A nanobody against a lipoyl domain from Streptomyces pristinaespiralis

How do you cover a surface where opposite charges sit beside hydrophobic groups? That is the problem posed by this site on a lipoyl domain-containing protein from Streptomyces pristinaespiralis. One exposed strand puts arginine, phenylalanine, glutamate, valine and proline in a row, with more acids on one side and a tryptophan-bearing loop nearby. A binder has to bury the nonpolar parts while finding partners for the charges and backbone.

Target sequence: MAQTTVVTAARPGWVEDGQWDEFQLFVHLSVGAGDRVWKNQPLFDLETVKVRFEVPSPVEGKVLGVYVDDGARVGPNAPIMKIAF

Starting nanobody: QVQLVESGGGLVQAGGSLRLSCAASGSTSSLGSMGWYRQAPGKQRDFLAVIFLSGRTDYADSVKGRFTISRDNAKNTAYLQMNSLKVEDTAVYYCAAQDLSLYSSAYWGQGTQVTVSS

Folding the sequences together gives this model.
């Protein structure tokens, strides 16, 4: 019974509403399916017109799958990848 | 806790250059990306450049080719080399650093004024 979690394109609390363009949100992958990741390891970055930042892993585990291609335009809270832990 | 201190701002003529520095101090072991932003009076804060922990960089279209971000991980310091400055670059420049252990949190410097005169 492996535990899993999905990491999404979530807006972090420090990004203000005017700096979060949910229609121009792009994902740049740093890891892929099959990779082992540690807690807080950068998994991908999120790019908007007004802000760019890294999204860290919430767990130590293994990337089971990635739902988007590198460079993909995504919607708010889009699922990006699934991690087993 | 992490503190960021920008330096290197000032008055410069159009066409000139400035180099900004952002020194991070405190509990810096979980720092991720470092970036530069600017805000002119009455405007929203704009993204300029980011350098990721991997060393990869990215830039806003408006500064690509003129600005270069770099970092010295041993000193926990990021730099912004600004060339071919224009009056439109006049703003307060802010450094930001991401805390990889606290996704909802980032650190911001106090800002440094850059004024480009014609």
């Amino acid at each position: 019974m492996a535990q899993t979690t999905v990491v999404t394109a979530a807006r972090p609390g420090w990004v203000e509403d005017g700096q979060w363009d949910e229609f121009q949100l792009f994902v740049h992958l740093s890891v892929g399916a099959g990779d082992r990741v540690w807690k807080n390891q950068p998994l991908f970055d999120l790019e908007t017109v007004k802000v760019r930042f890294e999204v860290p892993s919430p767990v130590e585990g293994k990337v089971l799958g990635v739902y988007v291609d590198d460079g993909a335009r995504v919607g708010p809270n889009a699922p990006i990848m699934k991690i087993a832990f | 806790q992490v503190q960021l201190v920008e330096s290197g701002g000032g008055l410069v003529q159009a066409g000139g250059s400035l180099r900004l520095s952002c020194a991070a101090s405190g509990s810096t072991s979980s720092l991720g990306s470092m970036g530069w932003y600017r805000q002119a009076p009455g405007k929203q804060r704009d993204f300029l450049a980011v350098i990721f922990l991997s060393g990869r960089t990215d830039y806003a279209d408006s500064v690509k080719g003129r600005f270069t971000i770099s970092r010295d991980n041993a000193k926990n310091t990021a730099y912004l080399q600004m060339n071919s400055l224009k009056v439109e670059d006049t703003a307060v420049y802010y450094c930001a650093a991401q805390d990889l252990s606290l996704y909802s949190s980032a650190y911001w410097g106090q800002g440094t004024q850059v004024t480009v005169s014609s």

Structures and binding effects alike are computed by a model, and none is measured. Numbering runs sequentially along each chain, without an antibody scheme. Mutations are always in the nanobody, and each mutant is compared with the parent sequence, meaning the best design up to that point.

1. Serine 33 to arginine in CDR1 comes with phenylalanine 52 to asparagine in CDR2. Ser33 rests against target Glu54 and shares a backbone hydrogen bond with it, while Phe52 covers target Asp45, Phe53 and Glu54. The mutant ranks far lower, and the model cannot place it confidently. Crowding at 33 or lost packing at 52 could be responsible.

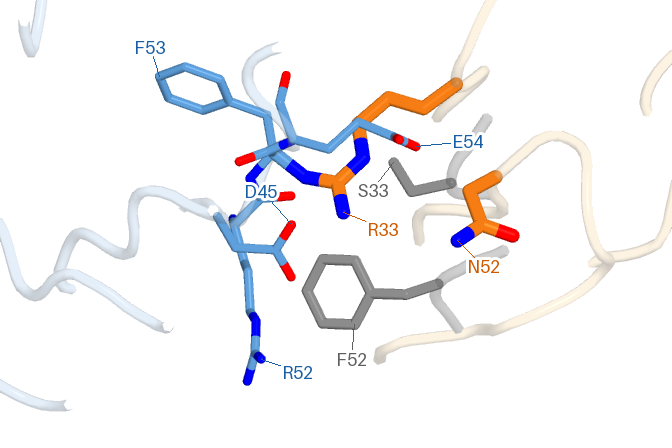
Serine 33 to arginine and phenylalanine 52 to asparagine near target Asp45, Arg52, Phe53 and Glu54, with old side chains gray, new ones orange and target residues blue. The close-ups each come from a single predicted structure, whose polar contacts are dashed; some don't hold up in repeat predictions, and the text doesn't count them.

2. Leucine 100 in CDR3, which lies against target Pro42 and Pro56, goes to phenylalanine. Computed binding drops sharply, and no reliable complex emerges. Both residues are hydrophobic, so I suspect shape: a rigid ring may not fit against the prolines as a branched chain does.

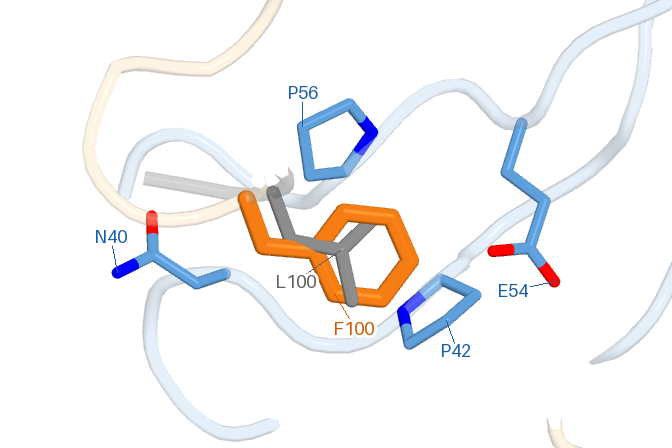
Leucine 100 to phenylalanine, overlaid on the parent's pose, with target Pro42, Glu54 and Pro56.

3. Phenylalanine 52 to arginine is paired with alanine 106 to valine in CDR3. The ring sits over target Asp45, Phe53 and Glu54, and the alanine touches target Trp14. By the score this is far inferior, with an uncertain pose. Nearby acids evidently do not guarantee a home for arginine, although valine could also be at fault.

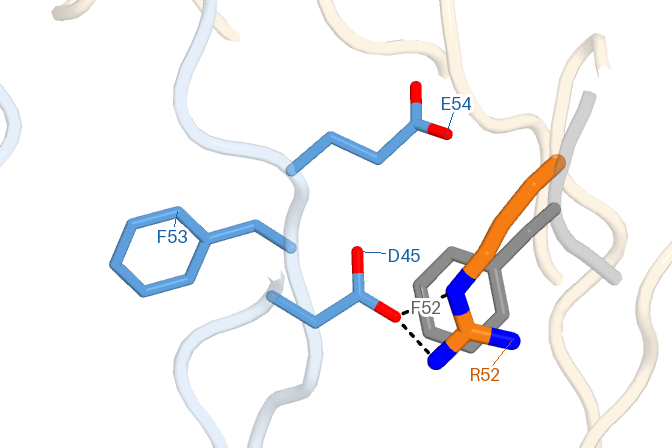
Phenylalanine 52 to arginine beside target Asp45, Phe53 and Glu54.

4. Phenylalanine 52 to arginine appears again, now with tyrosine 103 to aspartate. Tyr103, in CDR3, contacts target Ala10, Pro12, Phe53, Val55 and Pro56, hydrogen bonds to the backbone of Ala10, and shares a backbone hydrogen bond with target Trp14. The pair ranks much lower and has no trustworthy pose. Replacing two well-packed rings with charges probably sacrifices too much nonpolar contact.

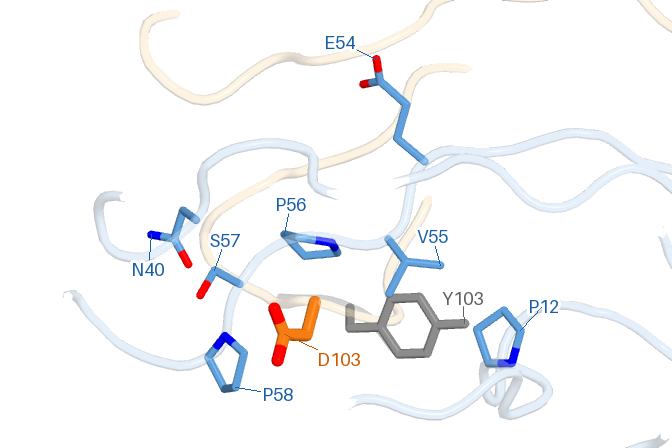
Tyrosine 103 to aspartate, overlaid on the parent's pose, near target Pro12, Glu54, Val55 and Pro56.

5. Glutamine 98 to asparagine shortens a CDR3 side chain that leans on target Glu54 and hydrogen bonds to its backbone. Computed binding goes down steeply, leaving the binding mode unresolved. The amide survives but is one methylene closer in, which suggests that reach matters.

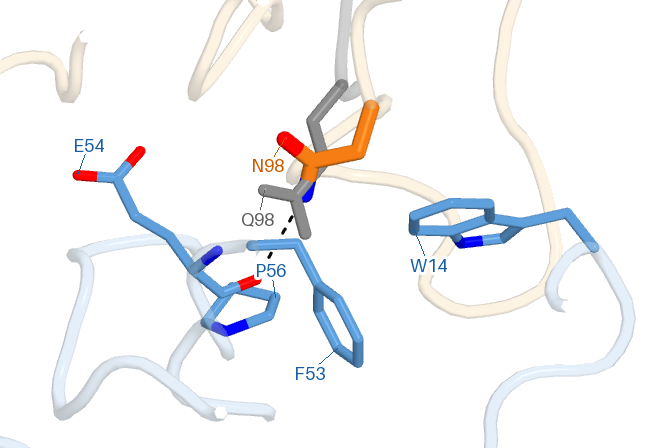
Glutamine 98 to asparagine with target Trp14, Phe53, Glu54 and Pro56.

6. Glutamine 98 to alanine removes the amide that meets the backbone of target Glu54, and serine 105 to methionine enlarges a residue that only grazes target Trp14. This mutant is also far inferior by the score, with no dependable pose. Losing the glutamine would fit the previous result, but methionine's share is unknown.

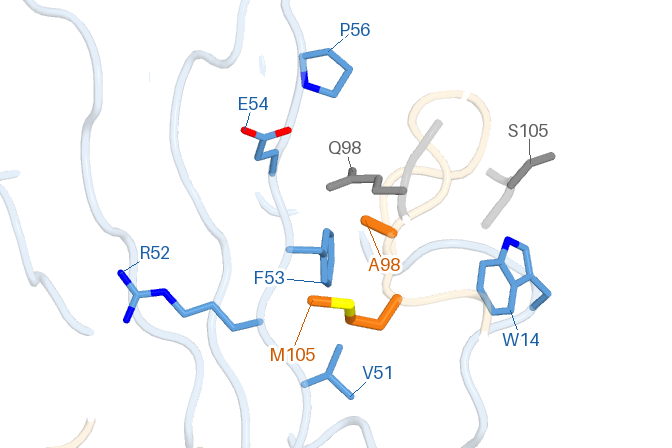
Glutamine 98 to alanine and serine 105 to methionine near target Trp14, Phe53 and Glu54.

7. Valine 50 to glutamate and aspartate 58 to glutamate both lie in CDR2. Each old residue touches target Arg52, and Asp58 forms a salt bridge with it while sitting close to target Glu47. The ranking falls a long way, and the model settles on no convincing complex. Extra negative charge might suit the arginine, but it may also be repelled by Glu47.

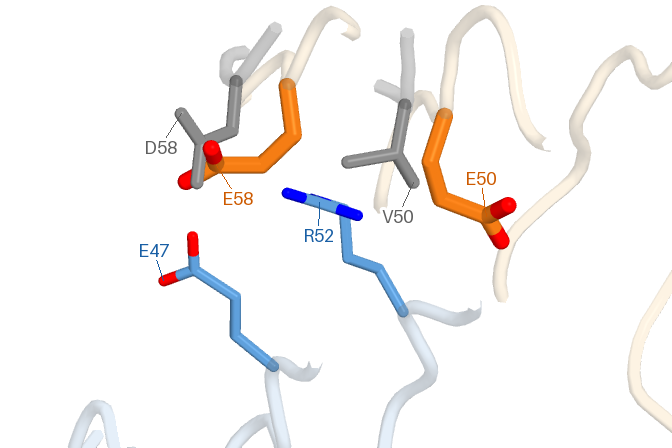
Valine 50 to glutamate and aspartate 58 to glutamate beside target Glu47 and Arg52.

8. Tyrosine 103 to arginine is combined with alanine 106 to tyrosine, changing the ring among target Ala10, Pro12, Phe53, Val55 and Pro56 and the methyl against target Trp14. The mutant ranks lower, and its placement is uncertain. Arginine seems a poor match for that nonpolar patch, and a ring at 106 may lack room.

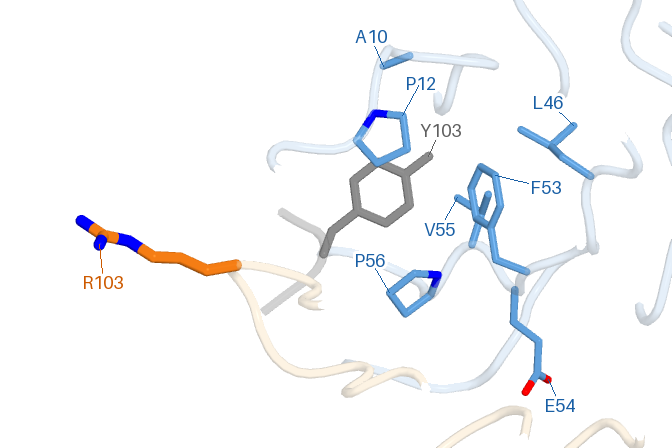
Tyrosine 103 to arginine among target Ala10, Pro12, Phe53, Val55 and Pro56.

9. Leucine 100 to aspartate puts a charge where leucine meets target Pro42 and Pro56. The result is a large fall in computed binding, without a credible pose. Proline rings offer a carboxylate no hydrogen bond donors, so burying it there is probably costly.

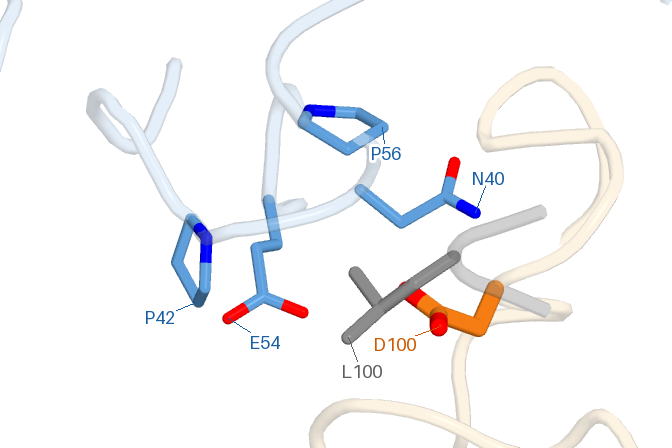
Leucine 100 to aspartate with target Asn40, Pro42, Glu54 and Pro56.

10. Leucine 100 to glutamine offers the same target prolines a neutral, polar side chain. It ranks far below the parent sequence, again with no reliable pose. Since aromatic, acidic and amide replacements all lose, this spot appears to need both leucine's shape and its hydrophobicity.

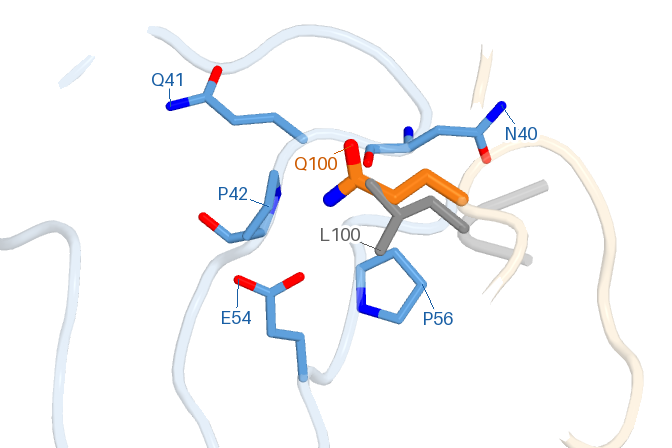
Leucine 100 to glutamine, overlaid on the parent's pose, near target Pro42, Glu54 and Pro56.

11. Arginine 56 to tyrosine in CDR2 accompanies tyrosine 103 to methionine. Arg56 forms a salt bridge with target Asp45, and Tyr103 fills the patch around target Pro12 and Val55. Computed binding is much weaker, and the pose is in doubt. A charge pair and a hydroxyl-bearing ring disappear together, so either loss could explain it.

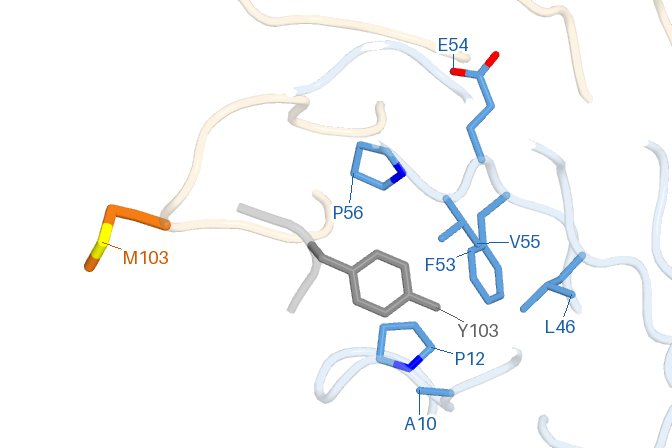
Tyrosine 103 to methionine, overlaid on the parent's pose, among target Ala10, Pro12, Phe53, Val55 and Pro56.

12. Serine 104 to asparagine alters a CDR3 residue whose backbone hydrogen bonds to that of target Trp14. This mutant ranks higher and becomes the parent sequence. Asn104 keeps that bond, rests against target Gly13 and adds a hydrogen bond to its backbone. Glycine leaves its main chain accessible, and the longer amide probably reaches what serine cannot.

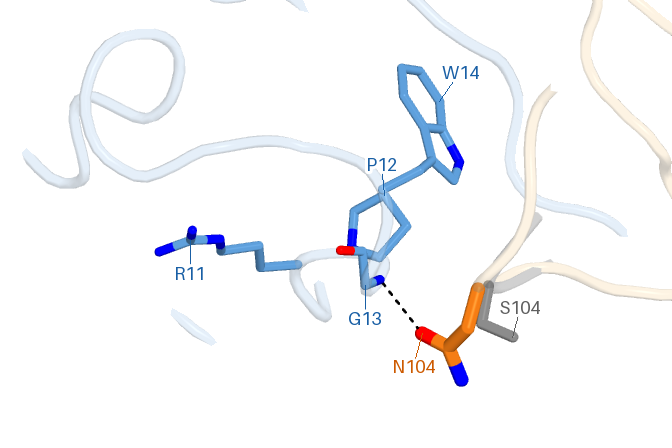
Serine 104 to asparagine beside target Arg11, Pro12, Gly13 and Trp14.

13. Serine 101 to glycine and leucine 102 to aspartate change neighbors in CDR3. Ser101 just brushes target Asn40, and Leu102 has no lasting target contact. Computed binding goes up, so both mutations join Asn104 in the parent sequence. The contacts are essentially unchanged and do not explain the gain. Glycine might ease the loop's turn, or aspartate might suit an exposed position.

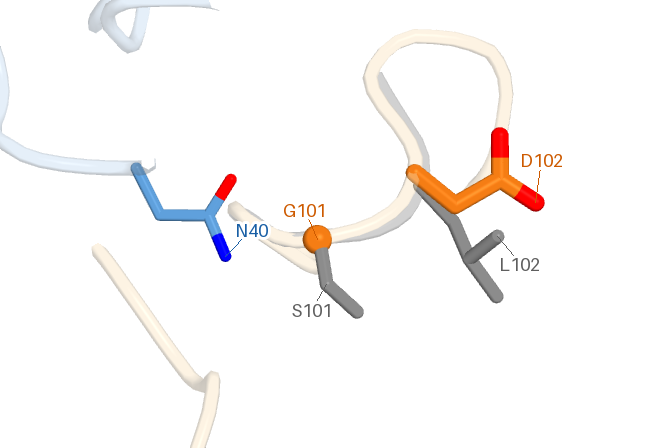
Serine 101 to glycine and leucine 102 to aspartate near target Asn40.

14. Arginine 56 to asparagine, on its own, replaces the salt bridge partner of target Asp45. The score puts it far below the parent sequence. Asn56 makes no persistent target contact, and the backbone hydrogen bond between nanobody Leu53 and target Glu54 also disappears. Arginine's length and charge seem to hold CDR2 in place, which would fit mutant 11 too.

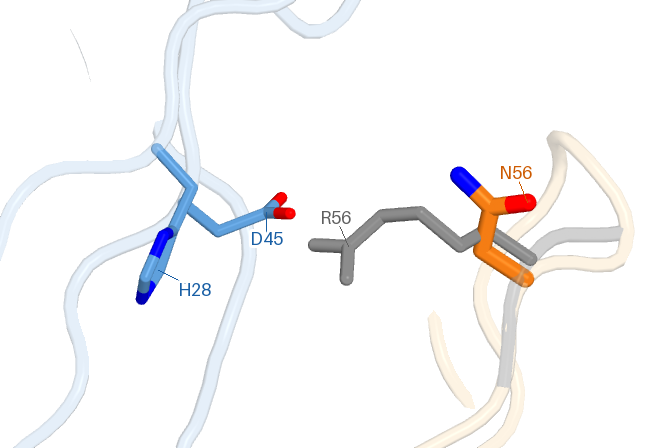
Arginine 56 to asparagine with target His28 and Asp45.

15. Valine 50 to isoleucine comes with tyrosine 103 to serine. In the current parent sequence Val50 only skims target Arg52, while Tyr103 keeps its broad contacts from target Ala10 to Pro56. Computed binding falls heavily. Ile50 does pack against Arg52, and nanobody Gln44 picks up target Gly18, but Ser103 retains only Pro56. Nanobody Phe52 loses target Phe53, and nanobody Leu53 loses both target Pro42 and its bond to target Glu54. The vacated tyrosine site is the likelier cause, though it is not isolated.

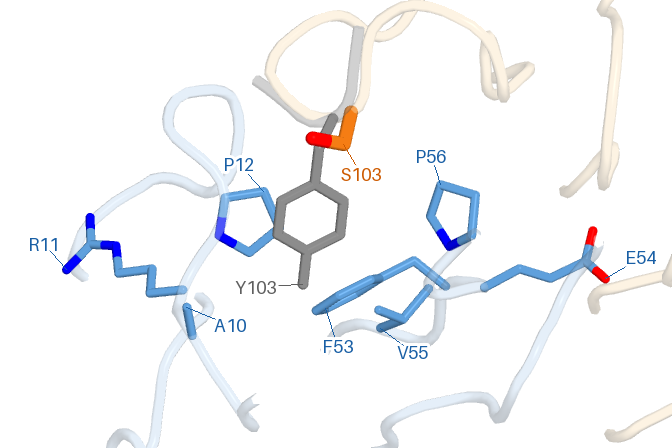
Tyrosine 103 to serine among target Ala10, Pro12, Phe53, Val55 and Pro56.

16. Serine 33 to tyrosine enlarges the residue that sits against target Glu54 and shares a backbone hydrogen bond with it. The mutant is far inferior by the score and cannot be placed with confidence. Together with the arginine in mutant 1, this suggests little spare room at 33.

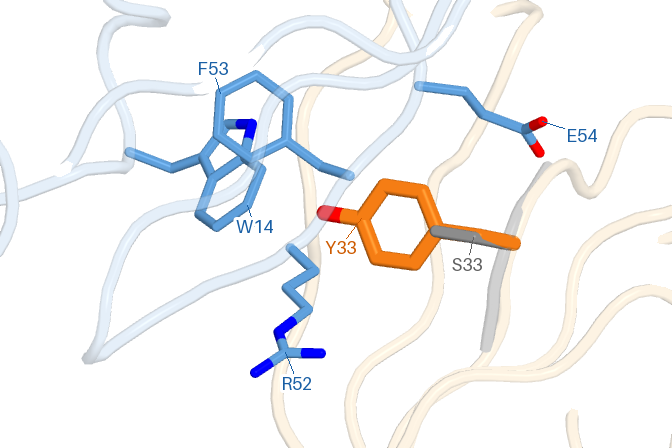
Serine 33 to tyrosine, overlaid on the parent's pose, near target Arg52, Phe53 and Glu54.

17. Phenylalanine 52 to leucine is paired with leucine 53 to arginine. Phe52 covers target Asp45, Phe53 and Glu54, while Leu53 touches target Pro42 and shares a backbone hydrogen bond with Glu54. This one ranks lower. Leu52 keeps the ring's partners and adds target Arg52, and Arg53 keeps the bond but loses Pro42. Nanobody Arg56 gains a hydrogen bond to the backbone of target Leu29 but approaches the like charge of target Arg52. Nanobody Ser33, Tyr37 and Asp46 lose, respectively, packing with target Glu54, packing with target Val51 and a salt bridge with target Lys50. These scattered changes suggest a less favorable seating of the whole nanobody.

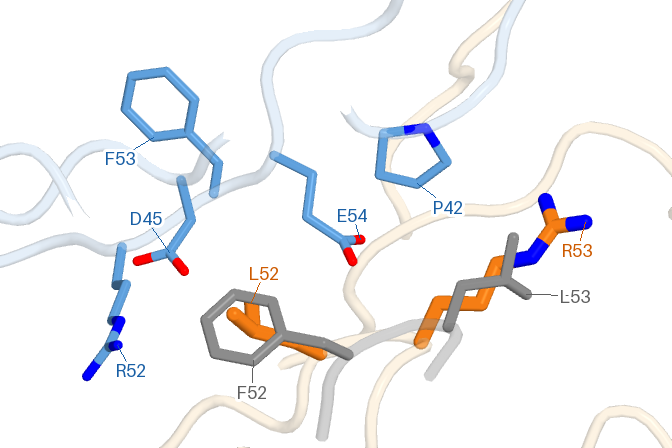
Phenylalanine 52 to leucine and leucine 53 to arginine near target Pro42, Asp45, Arg52, Phe53 and Glu54.

18. Phenylalanine 52 to tyrosine comes with aspartate 58 to serine. Phe52 lies over target Asp45, Phe53 and Glu54, and Asp58 pairs with target Arg52 uncomfortably near target Glu47. The mutant is superior by the score, and both mutations are kept. Tyr52 preserves the packing and adds a hydrogen bond to Glu47, while Ser58 hydrogen bonds to both Glu47 and Arg52. Giving up a salt bridge may pay when it also removes repulsion, but the credit cannot be divided between the two mutations.

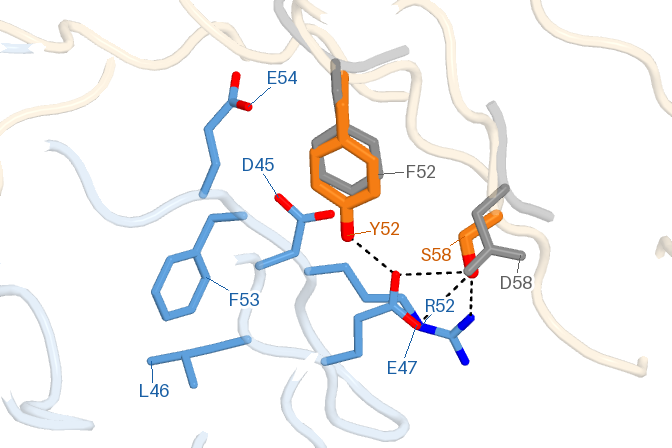
Phenylalanine 52 to tyrosine and aspartate 58 to serine with target Asp45, Glu47, Arg52, Phe53 and Glu54.

Mutant 18 is the best design overall, carrying Tyr52, Ser58, Gly101, Asp102 and Asn104. It ranks far higher than the starting nanobody, and its predicted interface is confident.

Final sequence: QVQLVESGGGLVQAGGSLRLSCAASGSTSSLGSMGWYRQAPGKQRDFLAVIYLSGRTSYADSVKGRFTISRDNAKNTAYLQMNSLKVEDTAVYYCAAQDLGDYNSAYWGQGTQVTVSS

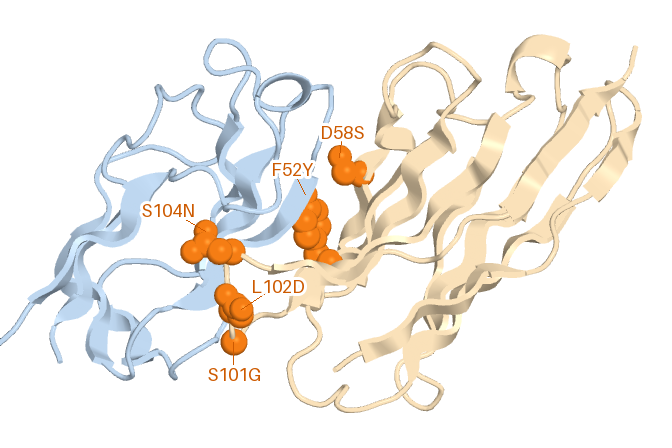
The final complex, with the target pale blue, the nanobody pale orange and side chains that differ from the start shown as orange spheres.

For this target, the predictions favor close-fitting nonpolar contacts in CDR3: nanobody Tyr103 in the patch around target Pro12, Phe53 and Val55, and nanobody Leu100 against target Pro42 and Pro56. They favor amides that reach the target's backbone, with nanobody Gln98 meeting Glu54 and nanobody Asn104 meeting Gly13, and a small residue at nanobody position 33.

On the charged side, they favor nanobody Arg56, which ends up bridging target Asp45 and Glu47, and the hydroxyls of nanobody Tyr52 and Ser58 together around target Glu47 and Arg52. Nanobody Asp46 and Phe47 add modelled framework contacts with target Lys50, though neither is varied.

The predictions argue against bulk at nanobody position 33, shortening 56 or 98, and polar or aromatic replacements at 100. With less certainty, because those mutations come in pairs, they also discourage giving up the rings at 52 and 103 or adding acid near target Glu47.